Designing a minibinder for the ribonuclease P protein component from Synechococcales

Target sequence: MVLPASMRLRGHRCFDHLHRRGRRFHSTLMVLRTAPARNELLNRNAALKTSSSTADRARCRVAVVISSKVSKRAVVRNRLRRRLHAHLRSRFEQAPEHGAIWLLVSLKPGVAPESHALLEECDRLLKQAGLTT

Starting binder sequence: GSLSYAARYRAAERQQKRDSKKVMAPSPELKRKLDAYLAKNGIRAPADDEDDDDVNAKYQEAYDIAFEELEKELAQ

Predicted starting complex, target first:
């Protein structure tokens, strides 16, 4: 299941924002960073006029970061990424009543591609961040 | 009632800021360490429209390393 382009978090300015202003949560398998969206950081040309899509501006966005230290095999990294993208899409694809949030999940070395704990730890971190009910 | 997500996020954000009043890394110093790691490892900062997850992952990893190093220095 592919994360739609409108839900992708991209560009170094967004990552810088998450590190400078984001909250950080740790587990054995991953680190979750969260911050309120700052859509001006998505594209320098996005300053071009436009409130043309308020829905796009209210959208939650996600990045899943899997370094080569987790696995040197792209097939493995892509499988882990697909599992997390599908999970996070299902939770955040609807515009949340409480505002646009950016999420960055970084996997730690040692996570296996078929780990059944992966999504459970992701949900535990989301609860700690106040992003679930 | 439960608080809205935004209210819960703001409360948690305020708590995290209070918890980090022990000297946290200033942005210029973190950027210096990040830039050094990027140069040493041949990693370019991703463009604003970069969709390659491996490119983004390398940048994020460099950021985590720089951040952890700075935290260790400030804790001494």
């Amino acid at each position: 299941m592919v994360l739609p382009a409108s839900m992708r978090l991209r560009g170094h300015r967004c990552f810088d924002h998450l590190h400078r202003r984001g909250r950080r949560f740790h587990s054995t398998l991953m680190v979750l960073r969260t911050a309120p969206a700052r859509n001006e950081l998505l594209n320098r040309n996005a300053a071009l006029k436009t409130s043309s899509s308020t829905a796009d501006r209210a959208r939650c966005r996600v990045a899943v970061v899997i370094s080569s230290k987790v696995s040197k095999r792209a097939v493995v990294r892509n499988r882990l990424r697909r599992r997390l993208h599908a999970h996070l899409r299902s939770r955040f694809e609807q515009a949340p009543e409480h505002g646009a949030i950016w999420l960055l999940v970084s996997l730690k070395p040692g996570v296996a591609p078929e780990s059944h704990a992966l999504l459970e730890e992701c949900d535990r971190l989301l609860k700690q961040a106040g992003l679930t009910t | 009632g439960s608080l809205s997500y935004a209210a819960r996020y703001r409360a948690a954000e305020r708590q995290q800021k209070r918890d980090s009043k022990k000297v946290m890394a200033p942005s210029p110093e973190l950027k210096r360490k990040l830039d050094a790691y990027l140069a040493k490892n041949g990693i370019r900062a991703p463009a604003d429209d970069e969709d390659d997850d491996d490119v983004n992952a390398k940048y994020q990893e460099a950021y985590d390393i720089a951040f952890e190093e700075l935290e260790k220095e400030l804790a001494q």

All structures and binding outcomes here are computed predictions, not measurements.

1. Q: The starting binder is the running best, and it has no reliable pose in which to place its A57. Is it predicted to be a worse binder after A57D?

A: No, it is predicted to bind far better, and this mutant becomes the running best. D57, in the binder's third helix, forms salt bridges with target R77 and R81, rests against I66 and hydrogen-bonds to its backbone. A carboxylate meeting two arginines probably anchors the helix.

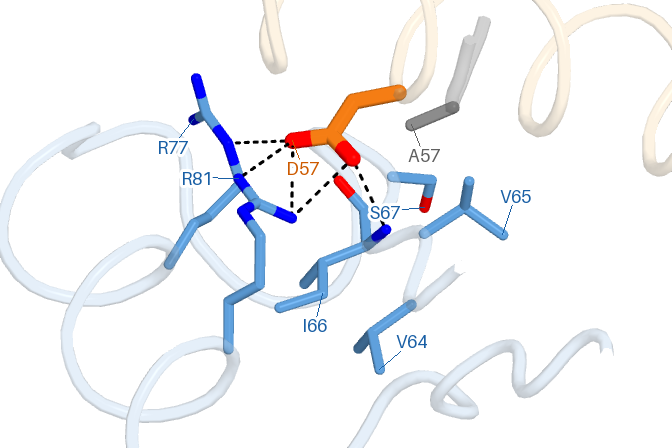
The A57D swap near target I66, R77 and R81, with the old side chain gray, the new one orange and target residues blue. Each close-up shows one of several predicted models, with close polar atoms joined by dashes; a bond that most other predictions lack is treated as absent in the text.

2. Q: Binder loop residue P46 lies against target G11 and H12, sharing a backbone hydrogen bond with H12, while binder F67 grazes target R24. Does P46F+F67H reduce the predicted hold on the target?

A: Yes, the hold is greatly reduced. F46 keeps H12 but leaves G11, and binder H67 finds no lasting partner. Binder A45, A47 and D51 also lose contacts, despite gains by its Y5 and Y9. Proline's rigidity may shape this loop, though either swap could be responsible.

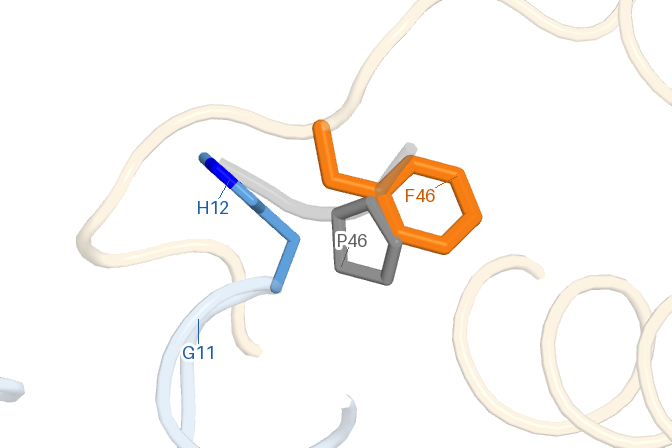
P46F beside target G11 and H12.

3. Q: Binder P46 meets target G11 and H12, D57 meets I66, R77 and R81, and F67 brushes R24. If we make P46V+D57G+F67L, do we lose predicted affinity?

A: Yes, it falls sharply, and no dependable pose remains. Glycine cannot form the aspartate's salt bridges, a likely cause, although the other swaps may contribute.

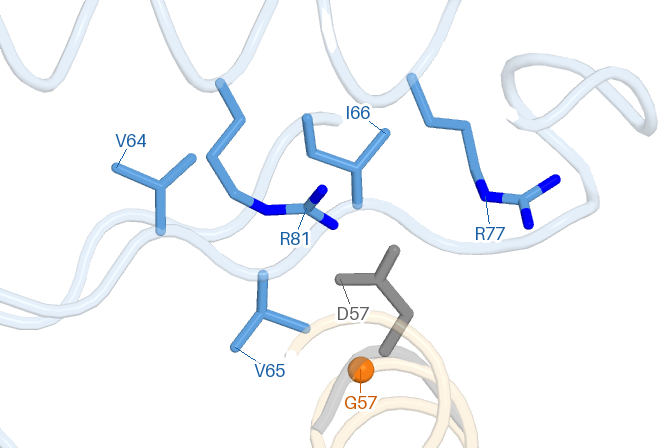
D57G near target I66, R77 and R81.

4. Q: Binder Y63 hydrogen-bonds to target D16 and leans on D16 and H19, while binder S27 and D64 have no regular partners. Explain what S27G+Y63H+D64S does to predicted binding.

A: It impairs binding. Binder H63 keeps the tyrosine's contacts, G27 skims target R20, and S64 stays free. Elsewhere, binder Y5 and Q60 gain contacts, while A47, Q60 and E61 each lose one. These mixed changes offer no clear explanation.

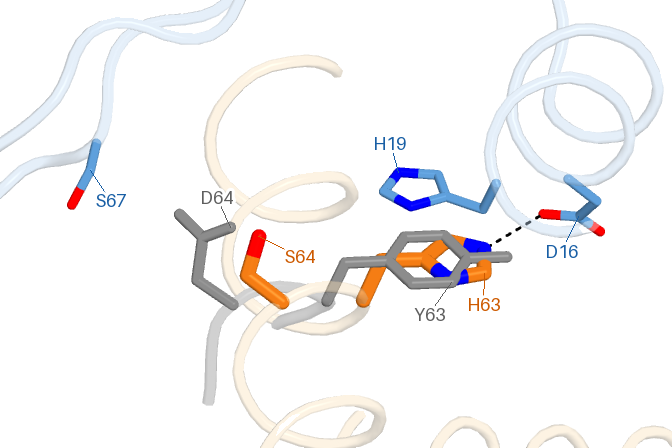
Y63H+D64S near target D16, H19 and S67.

5. Q: Binder D57 pairs with target R77 and R81, and Y63 with D16 and H19. Is the binder predicted to be worse after D57F+Y63L than the running best?

A: Yes, it is predicted to bind far worse, with no trustworthy pose. Two nonpolar side chains replace a charge and a hydrogen-bond donor, probably leaving polar target groups unpartnered.

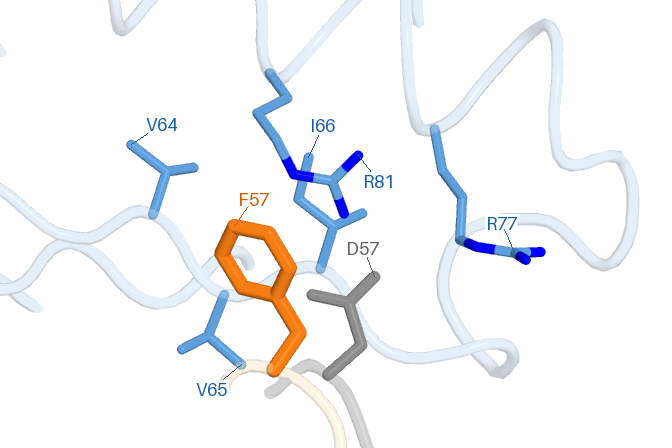
D57F near target I66, R77 and R81.

6. Q: In the binder's loop, A45 touches target H12, and D48 lightly contacts R10, G11, R13, L42 and R44. Does A45N+D48K loosen the predicted hold?

A: Yes, the hold is much reduced, and the pose becomes uncertain. A lysine among three target arginines would plausibly be repelled, but its effect cannot be separated from that of A45N.

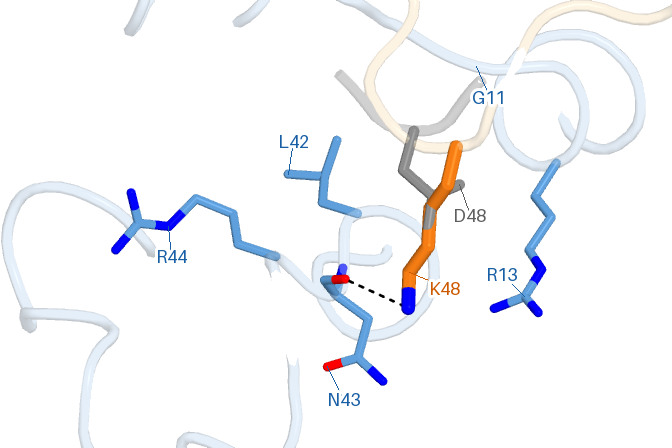
D48K near target G11, R13, L42, N43 and R44.

7. Q: Binder A45 touches target H12, while binder Y59 covers H12 and F15 and hydrogen-bonds to D16. If we make A45Y+Y59S, do we lose predicted affinity?

A: Yes, it falls steeply. Y45 still touches H12, but S59 makes no steady contact. Binder P46, A47 and Q60 lose contacts, and new polar links from its D48, D64 and E71 do not compensate. Serine is probably too short to replace the ring, and the bulkier Y45 may disturb the loop.

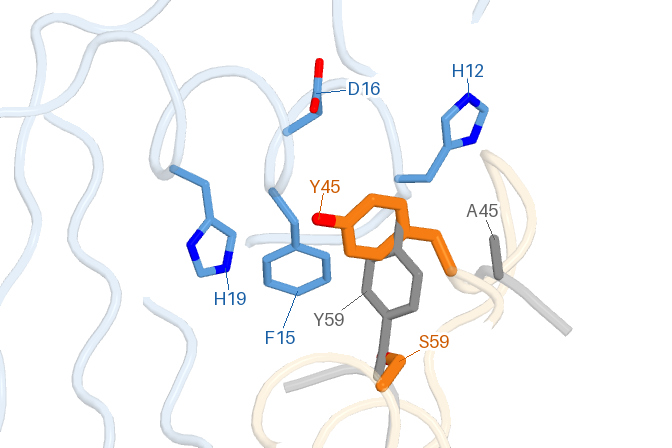
Y59S+A45Y near target H12, F15, D16 and H19.

8. Q: Binder D51 forms a salt bridge with target R10. Binder Q60 hydrogen-bonds to H19 and touches V65 and S106, and Y63 hydrogen-bonds to D16. Explain what D51L+Q60L+Y63F does to predicted binding.

A: It severely impairs binding. Binder L51 lies against target R8 and R10, with a backbone hydrogen bond to R8. L60 meets F15, V65 and L104, and F63 stays against D16 and H19. However, all three original polar links vanish, as does binder D57's bridge to R77. Nonpolar contact apparently cannot replace them.

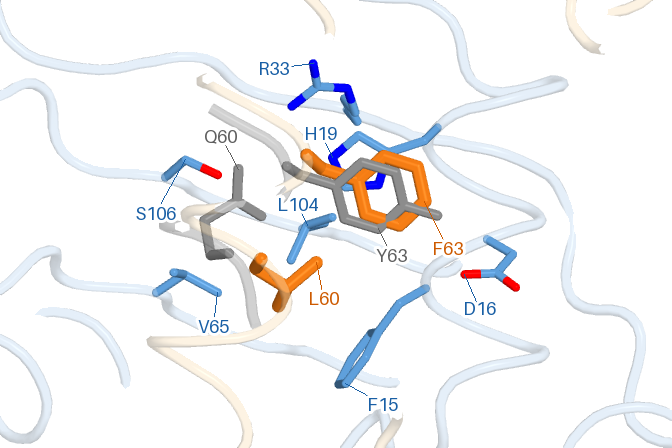
Q60L+Y63F near target F15, D16, H19, V65 and L104.

9. Q: Binder P46 sits against target G11 and H12, and D57 engages I66, R77 and R81. Is the binder predicted to be worse after P46N+D57Y than the running best?

A: Yes, it is predicted to bind far worse, without a credible pose. Glycine, phenylalanine and tyrosine at binder position 57 all accompany this result. That suggests the charge matters, although each comes with other swaps.

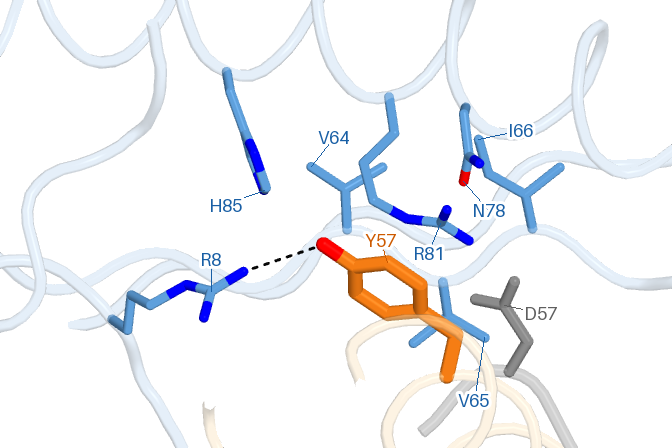
D57Y near target I66, N78 and R81.

10. Q: Binder Q16, in the first helix, grazes target R23. Binder D49 grazes R10, and Y63 engages D16 and H19. Does Q16R+D49F+Y63S reduce the predicted hold?

A: Yes, by a wide margin. Binder R16 hydrogen-bonds to the backbone of target R21, F49 touches N43, and S63 keeps H19 but loses D16. That loss, along with a more positive binder facing an arginine-rich surface, may outweigh the new contacts.

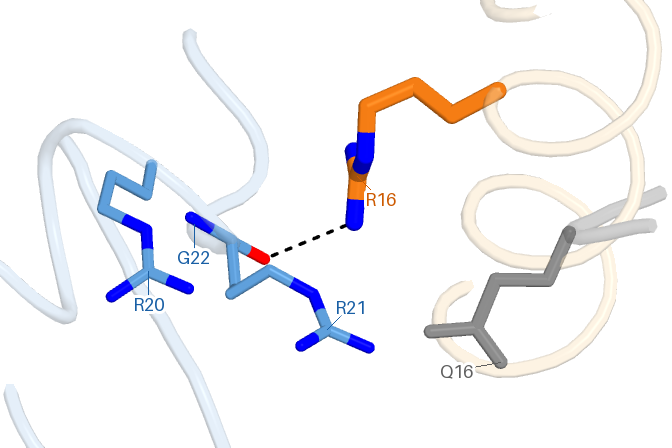
Q16R near target R20, R21 and G22, with the old binder laid onto the new pose.

11. Q: Binder loop residue M24 has no steady partner, and F67, in the third helix, only brushes target R24. If we make M24R+F67Y, do we lose predicted affinity?

A: No, we gain it, and this mutant becomes the running best. Y67 rests on target H19 and hydrogen-bonds to it, while the binder's R24 stays unengaged. The added hydroxyl is the likelier explanation, though neither swap is tested alone.

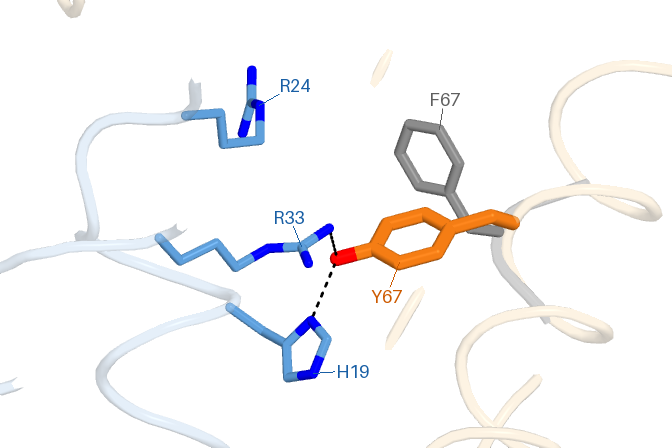
F67Y near target H19, R24 and R33.

12. Q: Binder S20 has no regular contact, S27 skims target R20, and Q60 meets H19, V65 and S106. Explain what S20D+S27L+Q60D does to predicted binding.

A: It greatly impairs binding, and the pose shifts. Binder D20 forms a salt bridge with target R21, and L27 touches R20. D60 moves to F15 and G11, hydrogen-bonding to the G11 backbone, while binder A45 and P46 lose contacts there and at H12. The shorter aspartate may pull the helix out of place.

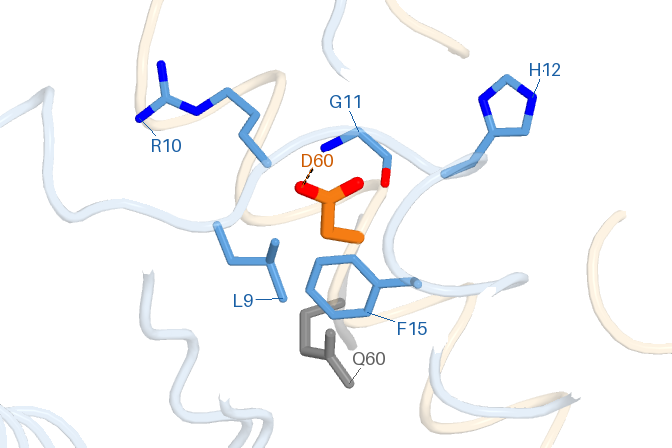
Q60D near target G11, H12 and F15, with the old binder laid onto the new pose.

13. Q: Binder E13 lightly touches target R21, and Q60 meets H19, V65 and S106. Is the binder predicted to be worse after E13Q+Q60D than the running best?

A: Yes, it is predicted to bind far worse, in a different pose. Binder Q13 lies against target R21 and hydrogen-bonds to its backbone, while D60 again turns to G11 and F15. The repeat casts suspicion on Q60D: like leucine, aspartate gives up the glutamine's hydrogen bond to H19.

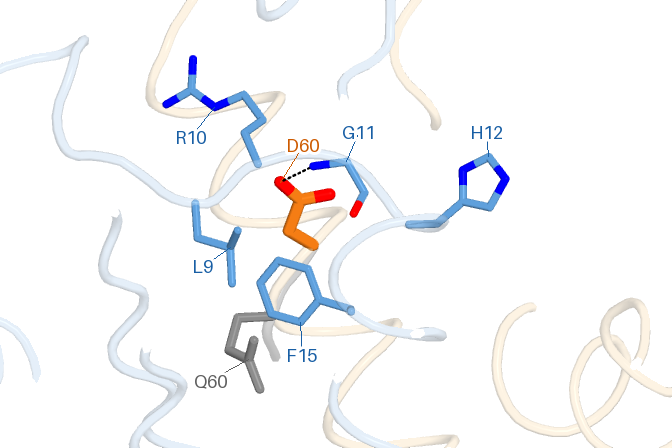
Q60D beside target R10, G11 and F15, with the old binder laid onto the new pose.

14. Q: In the binder's first helix, E13 grazes target R21, Q16 grazes target R23 and R24, and K17 has no steady partner. Does E13Q+Q16I+K17E reduce the predicted hold?

A: No, the hold becomes firmer, and this mutant becomes the running best. The pose shifts, with binder I16 nestling among target T34, A35, P36, I101 and L131. Q13 meets G99 and I101, while E17 touches P36 and forms a salt bridge with R38. Binder Y5 leaves target residues 34–36 for the R91 backbone, and Y9 gains A95 and P96. A filled hydrophobic patch and a new charge pair probably help, but no single swap can claim the gain.

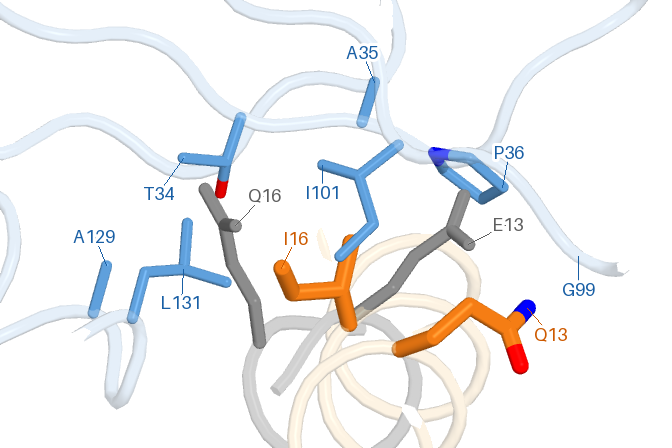
Q16I+E13Q near target T34, A35, P36, G99, I101 and L131, with the old binder laid onto the new pose.

15. Q: Binder A45 rests against target H12. If we make A45K, do we lose predicted affinity?

A: Yes, affinity falls. K45 still touches H12, but binder D48 loses its hydrogen bond to the backbone of target R44. Asparagine and tyrosine here also appear in weaker mutants, so the loop may favor a small side chain, with positive charge perhaps an added penalty.

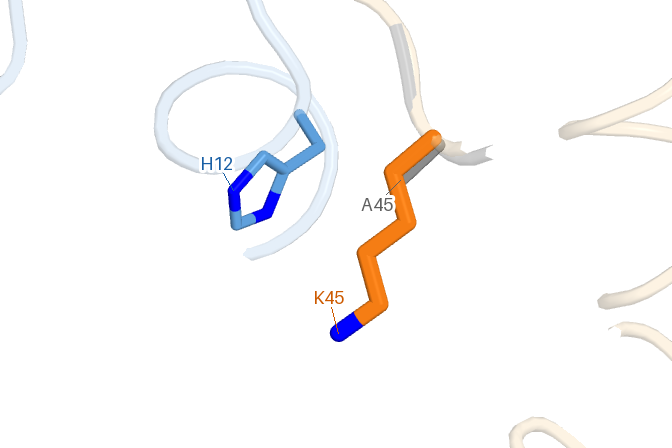
A45K beside target H12.

16. Q: Binder Y59 lies against target H12 and F15, Y63 lies against D16 and H19, and both hydrogen-bond to D16. Explain what Y59V+Y63R does to predicted binding.

A: It badly impairs binding, leaving no reliable pose. Arginine could in principle pair with target D16, but removing both rings probably costs too much close contact.

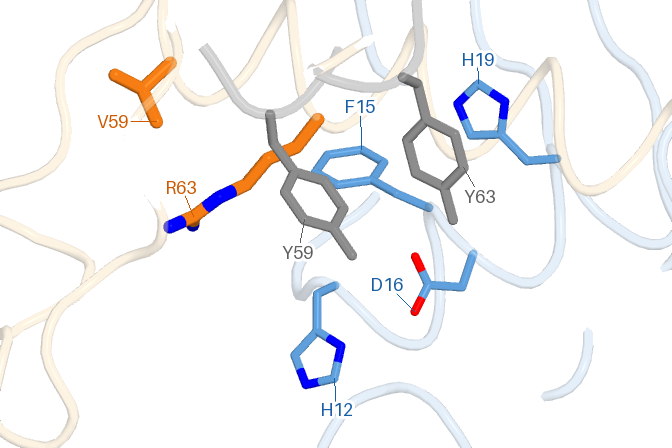
Y63R+Y59V near target H12, F15, D16 and H19, with the mutant laid onto the earlier design's pose.

The overall best is mutant 14, carrying E13Q+Q16I+K17E+M24R+A57D+F67Y. It is predicted to bind far better than the start, through a confidently modelled interface.

Final binder sequence: GSLSYAARYRAAQRQIERDSKKVRAPSPELKRKLDAYLAKNGIRAPADDEDDDDVNDKYQEAYDIAYEELEKELAQ

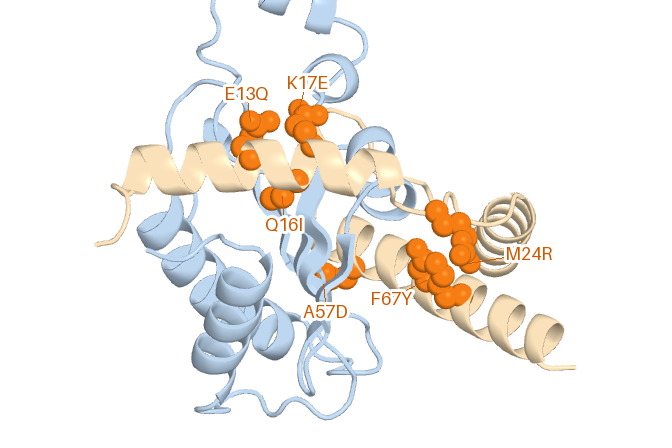
The whole final complex, with the target pale blue, the binder pale orange and side chains that differ from the start as orange spheres.

The predictions favor a binder that offers acids to this target's arginines. Aspartate at binder position 57, facing target R77 and R81, has the clearest support. Binder D48, D51, D53 and D54 add further salt bridges. Around target H12, F15, D16 and H19, the favored side chains combine close contact with hydrogen bonding: tyrosines at binder positions 59, 63 and 67, and glutamine at 60.

In the binder's loop, the predictions favor a small A45 and a rigid P46 beside target G11 and H12. In its first helix, they favor hydrophobic I16 and aromatic Y9 against the patch around target I101, with E17 reaching R38. They argue against lysine in the binder's acidic loop, replacing D57 or Q60, and trading the third helix's tyrosines for smaller or purely nonpolar residues, though most of that evidence comes from combined swaps.